User: The target is the molybdopterin synthase sulfur carrier subunit from Gammaproteobacteria.

Target sequence: MIQVNYFARYRELLGSEQETLQWEPALASLRDLRERLVSRGELWAQTLGQANLMCARNQALCTLDEPLCDGDDIAFFPPVTGG

Starting minibinder, 74 residues: QYHLSRDQKDNAFILLLQMQPAVPELRLITSEDMVRAFETDKEFAESFDKLQNGNVEEKKKIIEKLIKRYKELQ

Predicted structure:
Amino acid sequence: MIQVNYFARYRELLGSEQETLQWEPALASLRDLRERLVSRGELWAQTLGQANLMCARNQALCTLDEPLCDGDDIAFFPPVTGG
Amino acid sequence: QYHLSRDQKDNAFILLLQMQPAVPELRLITSEDMVRAFETDKEFAESFDKLQNGNVEEKKKIIEKLIKRYKELQ
């Protein structure tokens, strides 16, 4: 199982802060995971399909090229806009 | 016990993650551990609200002070 967390406006727009998904070999990277979530429908595509999406794997900031492993804790969030 | 709201905890968590490139030490202290250690700390909550509006250098200075305080609490 993998755990996916949504923060800030992503949490608000999706109406969910956290969900658990079954890991499988087709989910080899955070990019694959994002594409799976985007494919759910227009709301997901408009929310998580944004070019400025940020992510972290097991609390380490990373890119979508990061490998995804069973048991991982993934965060998706928009950039902080201050400053 | 002093409580951070859920929104305050979420904002703290993602800001600390986003600052990892500027403050590499943050990779050694997970964002969750820092937020938890300061959950009942009034100064952390007040400092963190100020973080939302600073430029990168201002945020870095505040975070470096928070890391120092975190280490003092260990």

Where do they meet?

Model: The binder's first helix lies across target F7, M54, F77, P79 and V80, a largely nonpolar surface. At one end, binder D7 and D10 form salt bridges with target R11. At the other, binder Q20 hydrogen-bonds to the target loop carrying Q59 and L61. All structures and binding outcomes here are predicted, not measured.

User: Each candidate is built on the best design so far, the parent, and compared with it. What do the binder substitutions Q20Y and N55L do?

Model: Predicted affinity is far lower. Binder Q20 hydrogen-bonds to the backbone of target Q59 and L61, while N55, in a binder loop, has no stable partner. The candidate cannot be placed reliably. A bulky tyrosine may fail to replace the amide's bonds, though either substitution could be responsible.

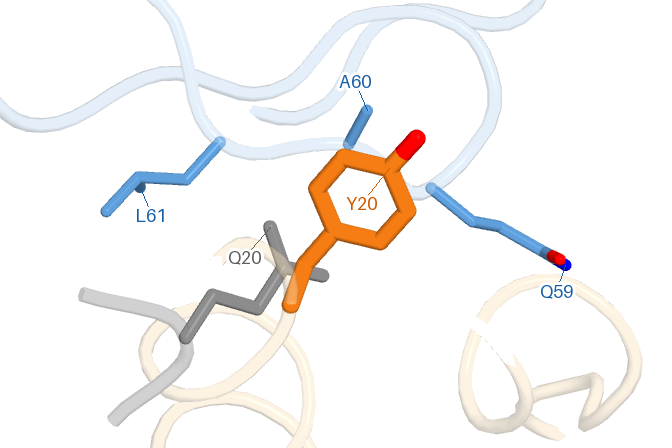
Q20Y beside target Q59, A60 and L61, with the old side chain gray, the new one orange and target residues blue. Only one of the repeated predictions is pictured each time, with dashes for its possible hydrogen bonds; some don't hold up in repeat predictions, and the text doesn't count them.

User: What about D10V with Q18V?

Model: This pair has much lower predicted affinity. In the parent, D10 touches target F7 and pairs with R11, while Q18 lies against target M54, F77, P79 and V80 and bonds to the backbone of P78 and V80. Valine's side chain offers neither charge nor hydrogen bonds, which may be why no clear binding mode emerges.

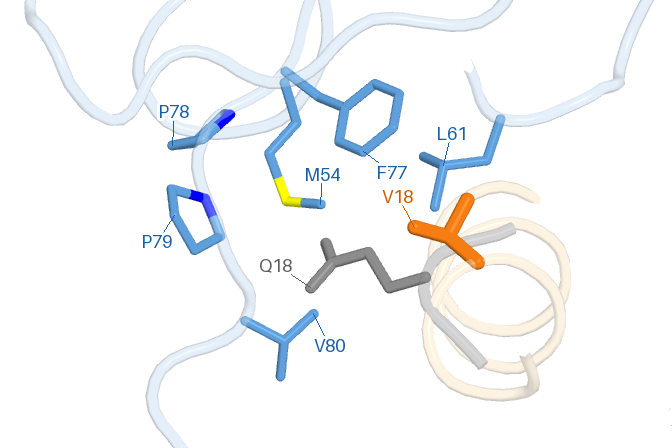
Q18V laid onto the parent's pose, with target M54, L61, F77, P78, P79 and V80.

User: And D7T with Q20A?

Model: Predicted affinity falls steeply, and the binder's position becomes uncertain. Threonine lacks the charge that pairs binder D7 with target R11, and alanine cannot reproduce Q20's bonds to the target loop, so both ends of the helix plausibly lose their grip.

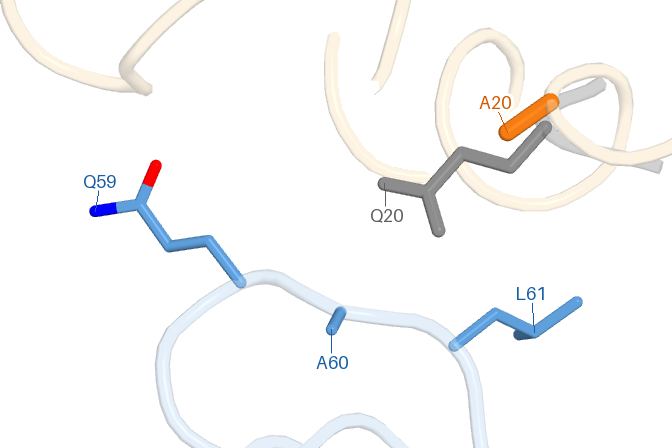
Q20A overlaid on the parent's pose, near target Q59, A60 and L61.

User: How do R6K, Q18Y and T30N fare?

Model: They lower predicted affinity. The parent's R6 pairs with target E17, its Q18 bonds to the target backbone, and its loop residue T30 rests on target Q59. Lysine keeps the charge, making the large ring at 18 a reasonable suspect, but there is no dependable model of the new contacts.

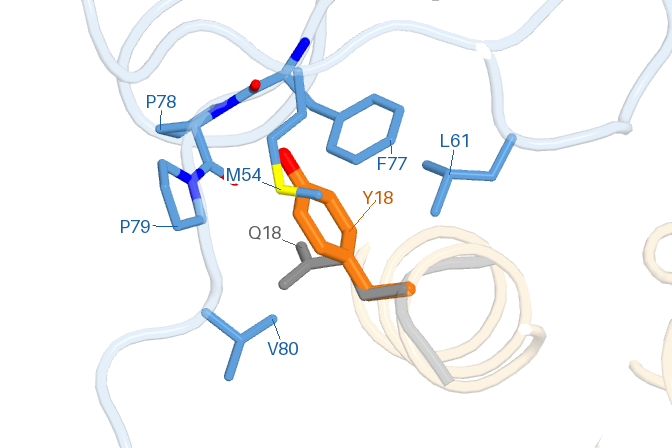
Q18Y superimposed on the parent's pose, among target M54, L61, F77, P78, P79 and V80.

User: What happens with F13Y and L15V?

Model: Predicted affinity is much higher, and this candidate becomes the parent. Both first-helix positions keep their partners: 13 lies against target F7 and Q59, and 15 against target V80. Elsewhere, binder R27 gains a hydrogen bond to the backbone of target L61, and binder R6 is no longer near the like-charged target R11, although binder T30 and S31 loosen from target Q59. The added hydroxyl and smaller aliphatic group may let the helix settle differently; their own contacts don't explain the gain.

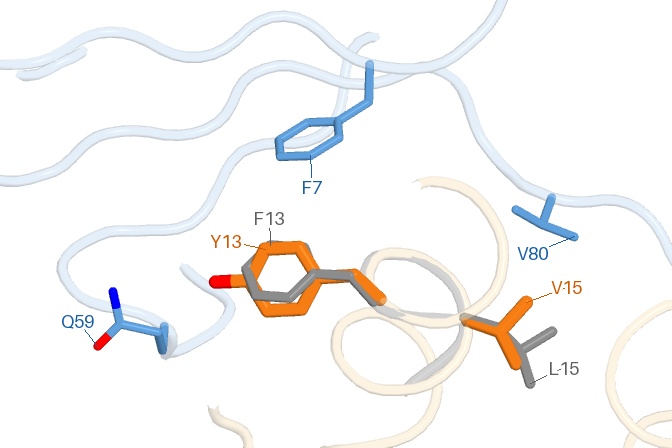
F13Y and L15V with target F7, Q59 and V80.

User: What about R6Q and R27D?

Model: Modelled affinity is far lower, with no reliable placement. Glutamine gives up R6's salt bridge to target E17. On the binder's second helix, aspartate reverses R27's charge and is probably too short to reach the backbone of target L61. This candidate cannot separate the two effects.

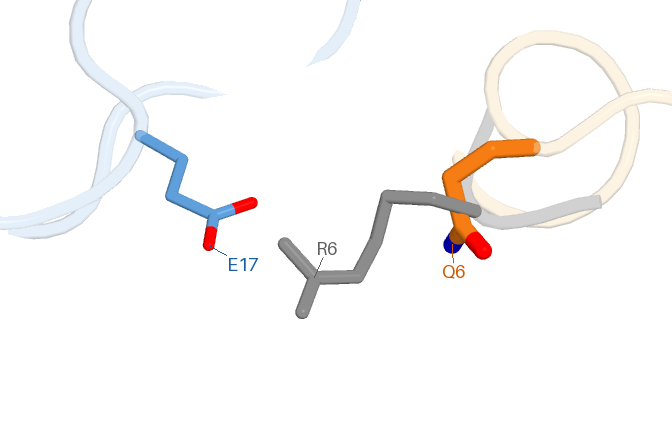
R6Q beside target E17.

User: And T30D, E32Y and K59R together?

Model: Predicted affinity is higher, so all three carry forward. The old residues make marginal contact at most. Now binder D30 hydrogen-bonds to target Q59, as do the backbones of binder S31 and Y32, while R59 on the fifth helix bonds to the backbone of target V80. These additions seem to outweigh binder Q18 losing its contact with target F77 and its bond to P78, though no single substitution can take the credit.

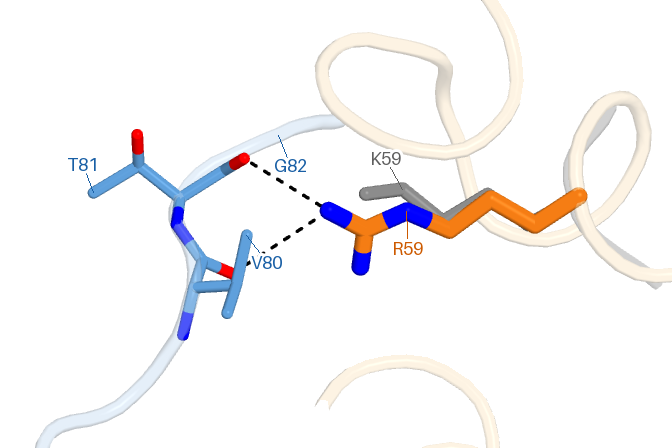
K59R near target V80, T81 and G82.

User: What does R6Q do when paired with Q52M?

Model: The pair raises predicted affinity and gives the new parent. Binder position 6 trades its salt bridge with target E17 for packing against target R11, where a neutral amide may be more welcome than another positive charge. M52, on the fourth helix, only grazes the target's tail, much as Q52 does. Binder D10 gains packing and a backbone hydrogen bond at target A8, and binder N11 meets target V80, while some contacts with target A56 and Q59 disappear. Since Q6 is tolerated here, R27D looks the likelier cause of the earlier drop.

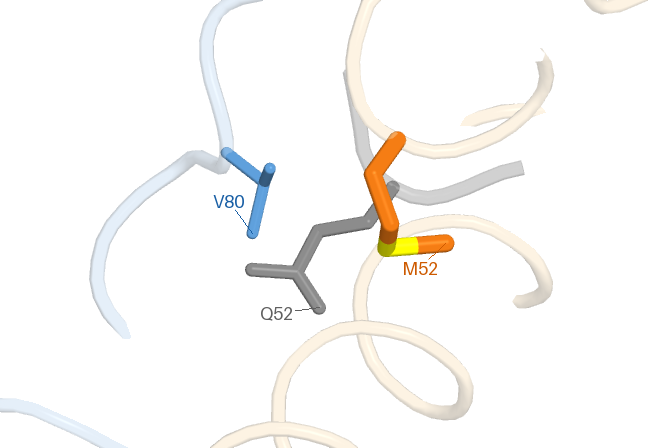
Q52M beside target V80.

User: How about D10A and Q18Y?

Model: Predicted affinity is much lower. The binder docks differently, with A10 against target L61 and F77, and Y18 against target Q59. Losing both D10's salt bridge to target R11 and Q18's bond to target V80 may remove what keeps the helix in register.

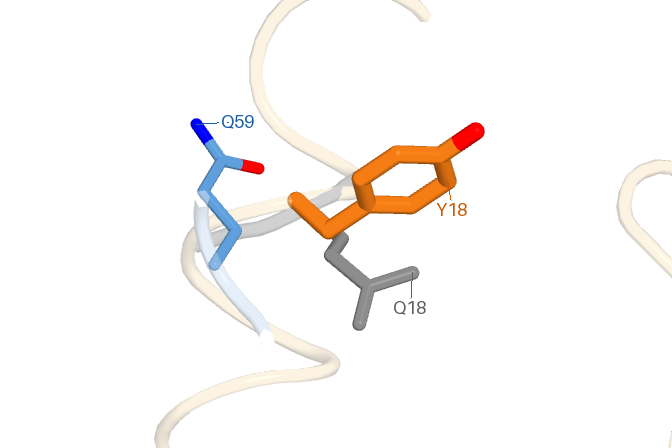
Q18Y near target Q59, with the parent laid onto the new pose.

User: What about D10E with I14L?

Model: Computed affinity is lower. Binder E10 keeps the salt bridge and backbone bond but stops packing against target A8. L14 touches target F7, F77 and V80, just as I14 does. Binder N11 and R59 lose their contacts with target V80, which suggests that length or branching matters even when the chemistry is conserved.

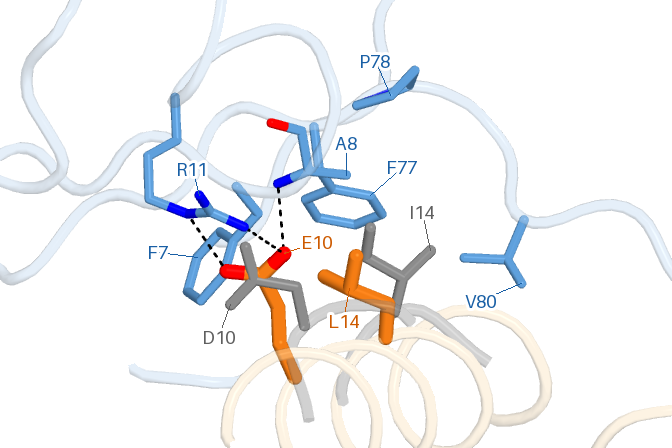
I14L and D10E among target F7, A8, R11, F77, P78 and V80.

User: And D10W with G54T?

Model: Predicted affinity drops sharply. Binder W10 spreads over target F7, R11 and E17, but loses the salt bridge to R11 and the bond to A8. The binder loop keeps its backbone bond from position 54 to target G83. The likelier problem is at 10, where added bulk seems a poor exchange for polar bonds.

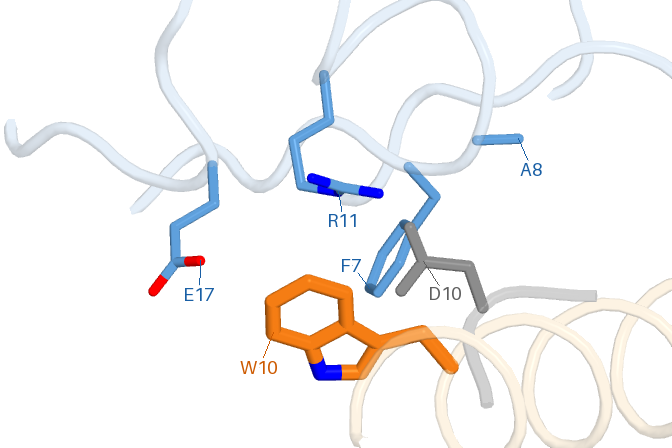
D10W with target F7, A8, R11 and E17.

User: What comes of Q18Y and Q20M?

Model: The result is far lower predicted affinity, and no trustworthy pose. The parent's two glutamines bond to the target backbone, Q18 at V80 and Q20 at Q59 and L61. An amide can both donate and accept hydrogen bonds, which suits exposed loops, and these replacements probably cannot match it.

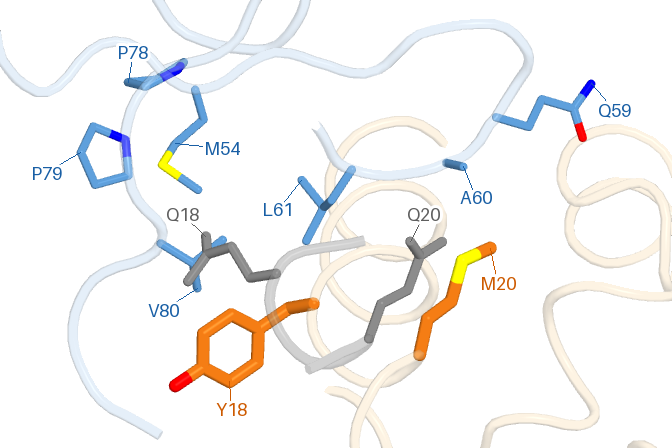
Q18Y and Q20M with target M54, Q59, A60, L61, P78, P79 and V80.

User: How do Q6M and D7S compare?

Model: Predicted affinity is essentially unchanged, and the parent stays. Binder M6 leans on target R11 as Q6 does. Binder D7 pairs with target R11 but sits near the negative E12, whereas S7 hydrogen-bonds to that glutamate. The lost attraction may be offset by the new bond and the relief from repulsion.

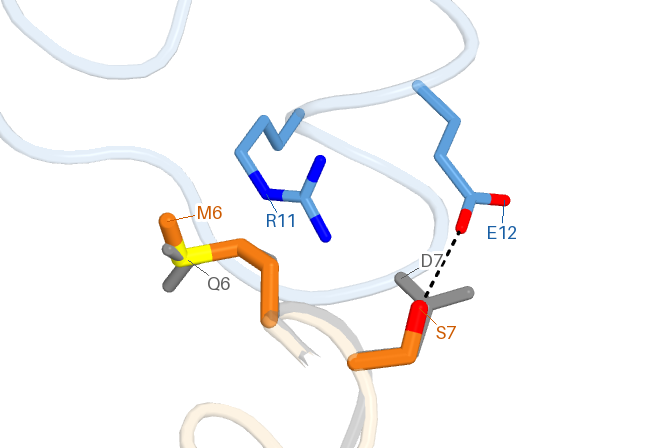
D7S and Q6M beside target R11 and E12.

User: What about D7F and Q18M?

Model: These give lower predicted affinity. Binder position 7 exchanges its salt bridge for packing on target A8 and E12. Binder M18 still covers target M54 and P79 and touches V80, but cannot make glutamine's backbone bond. The bond from binder G54 to target G83 also goes. Nonpolar contact apparently fails to repay these losses.

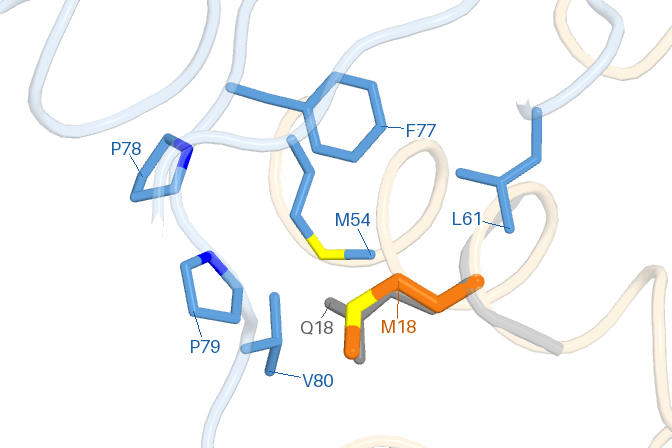
Q18M among target M54, L61, F77, P78, P79 and V80.

User: And N11R with N55Y?

Model: Affinity is predicted to be much lower. Binder position 11 leaves target V80 for a salt bridge with target E12, and Y55 rests on target G83, which N55 only brushes. Despite other added contacts, binder D10 loses its hold on target A8, and binder Y32 comes off target Q59. Those shifts may contribute, but the contacts don't readily explain so large a drop.

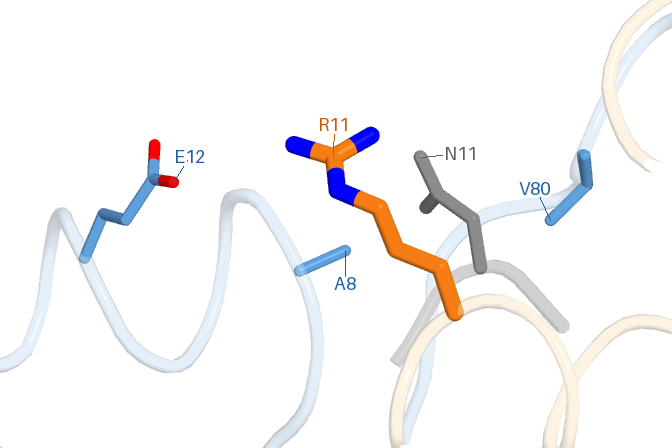
N11R near target A8, E12 and V80.

User: What do Y13F and G54A do?

Model: They leave predicted affinity about level, so the parent is kept. Either ring at binder 13 lies against target F7. Binder A54 loses glycine's backbone bond to target G83, while binder I14 gains contact with target P79. The hydroxyl seems dispensable here, hinting that L15V matters in the earlier gain, though no candidate isolates it.

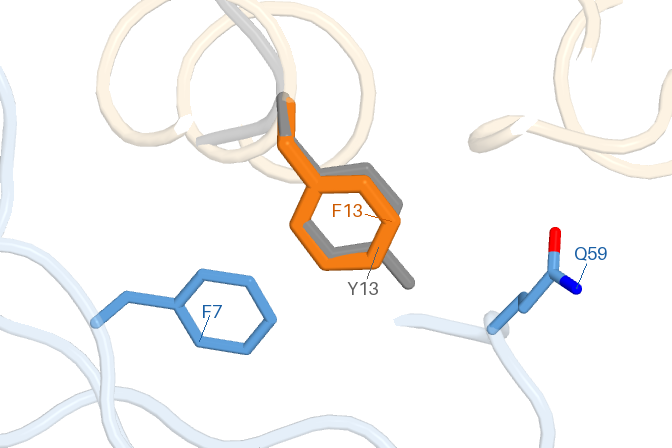
Y13F beside target F7 and Q59.

User: How about N11L, Y13M and Q18M?

Model: Predicted affinity comes out lower. Binder L11 only skims target V80, where N11 packs, and M13 keeps contact with target F7 without an aromatic ring. Neither binder M18 nor R59 now bonds to the backbone of target V80. That loss is a plausible cause, although the three substitutions cannot be disentangled.

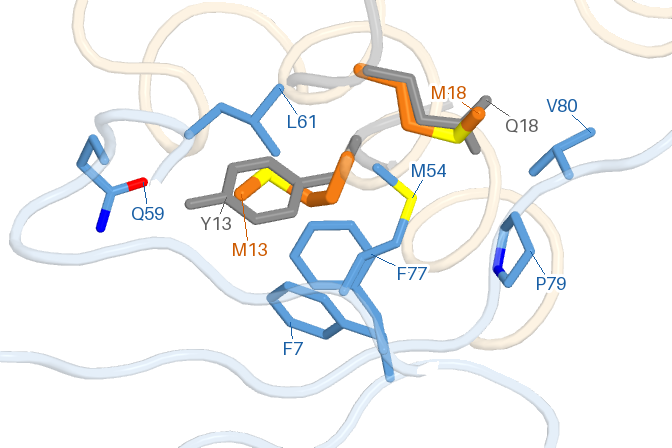
Q18M and Y13M with target F7, M54, Q59, L61, F77, P79 and V80.

User: And D10V with Y32T?

Model: Modelled affinity is lower than the parent's. Binder V10 still touches target F7 but loses A8 and R11. On the third helix, the parent's Y32 lies against target F7 and Q59, whereas the smaller T32 scarcely reaches Q59. Lost polar bonds and lost aromatic packing could both contribute.

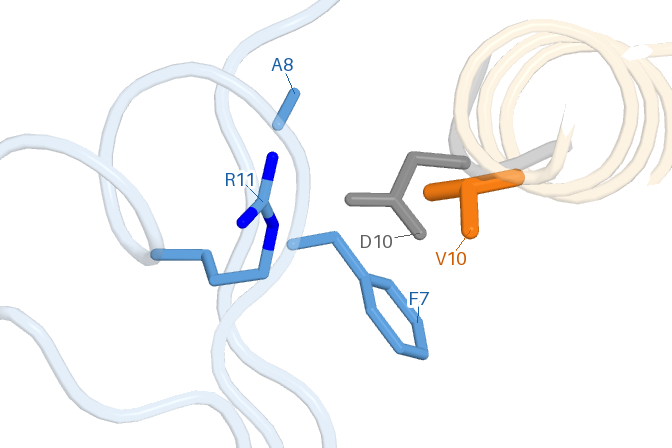
D10V beside target F7, A8 and R11.

User: Which design is best overall?

Model: The candidate that adds R6Q and Q52M to F13Y, L15V, T30D, E32Y and K59R. Its predicted affinity is far higher than the starting design's, and its interface is modelled with confidence.

Its sequence: QYHLSQDQKDNAYIVLLQMQPAVPELRLIDSYDMVRAFETDKEFAESFDKLMNGNVEERKKIIEKLIKRYKELQ

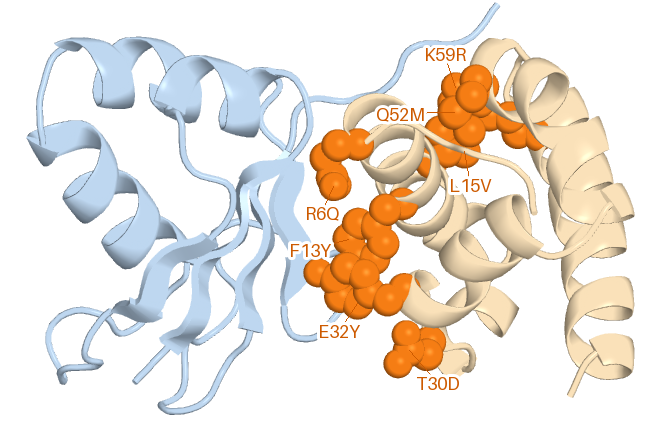
The whole final complex, with the target pale blue, the binder pale orange and side chains that differ from the start as orange spheres.

User: What does this target want from a binder?

Model: The predictions favor a helix with a nonpolar center held by polar side chains. On the binder, an aromatic ring at 13 and aliphatic I14, V15 and L17 cover target F7, F77 and V80. A short acid at binder 10 engages target R11 and the A8 backbone, while glutamines at 18 and 20 bond to the backbone of the target's loops. Around that helix, the favored design has arginines at 27 and 59 reaching the backbone of target L61 and V80, and a tyrosine at 32 against target F7 and Q59. Binder positions 6 and 7 can accept some neutral residues.

The predictions argue against trading the polar groups at binder 10, 18 and 20 for hydrophobic or aromatic ones, and suggest caution with an acid at 27 or an arginine at 11. Every candidate that alters D10, Q18 or Q20 has lower predicted affinity, but the substitutions always come in groups, so each position's share remains an inference.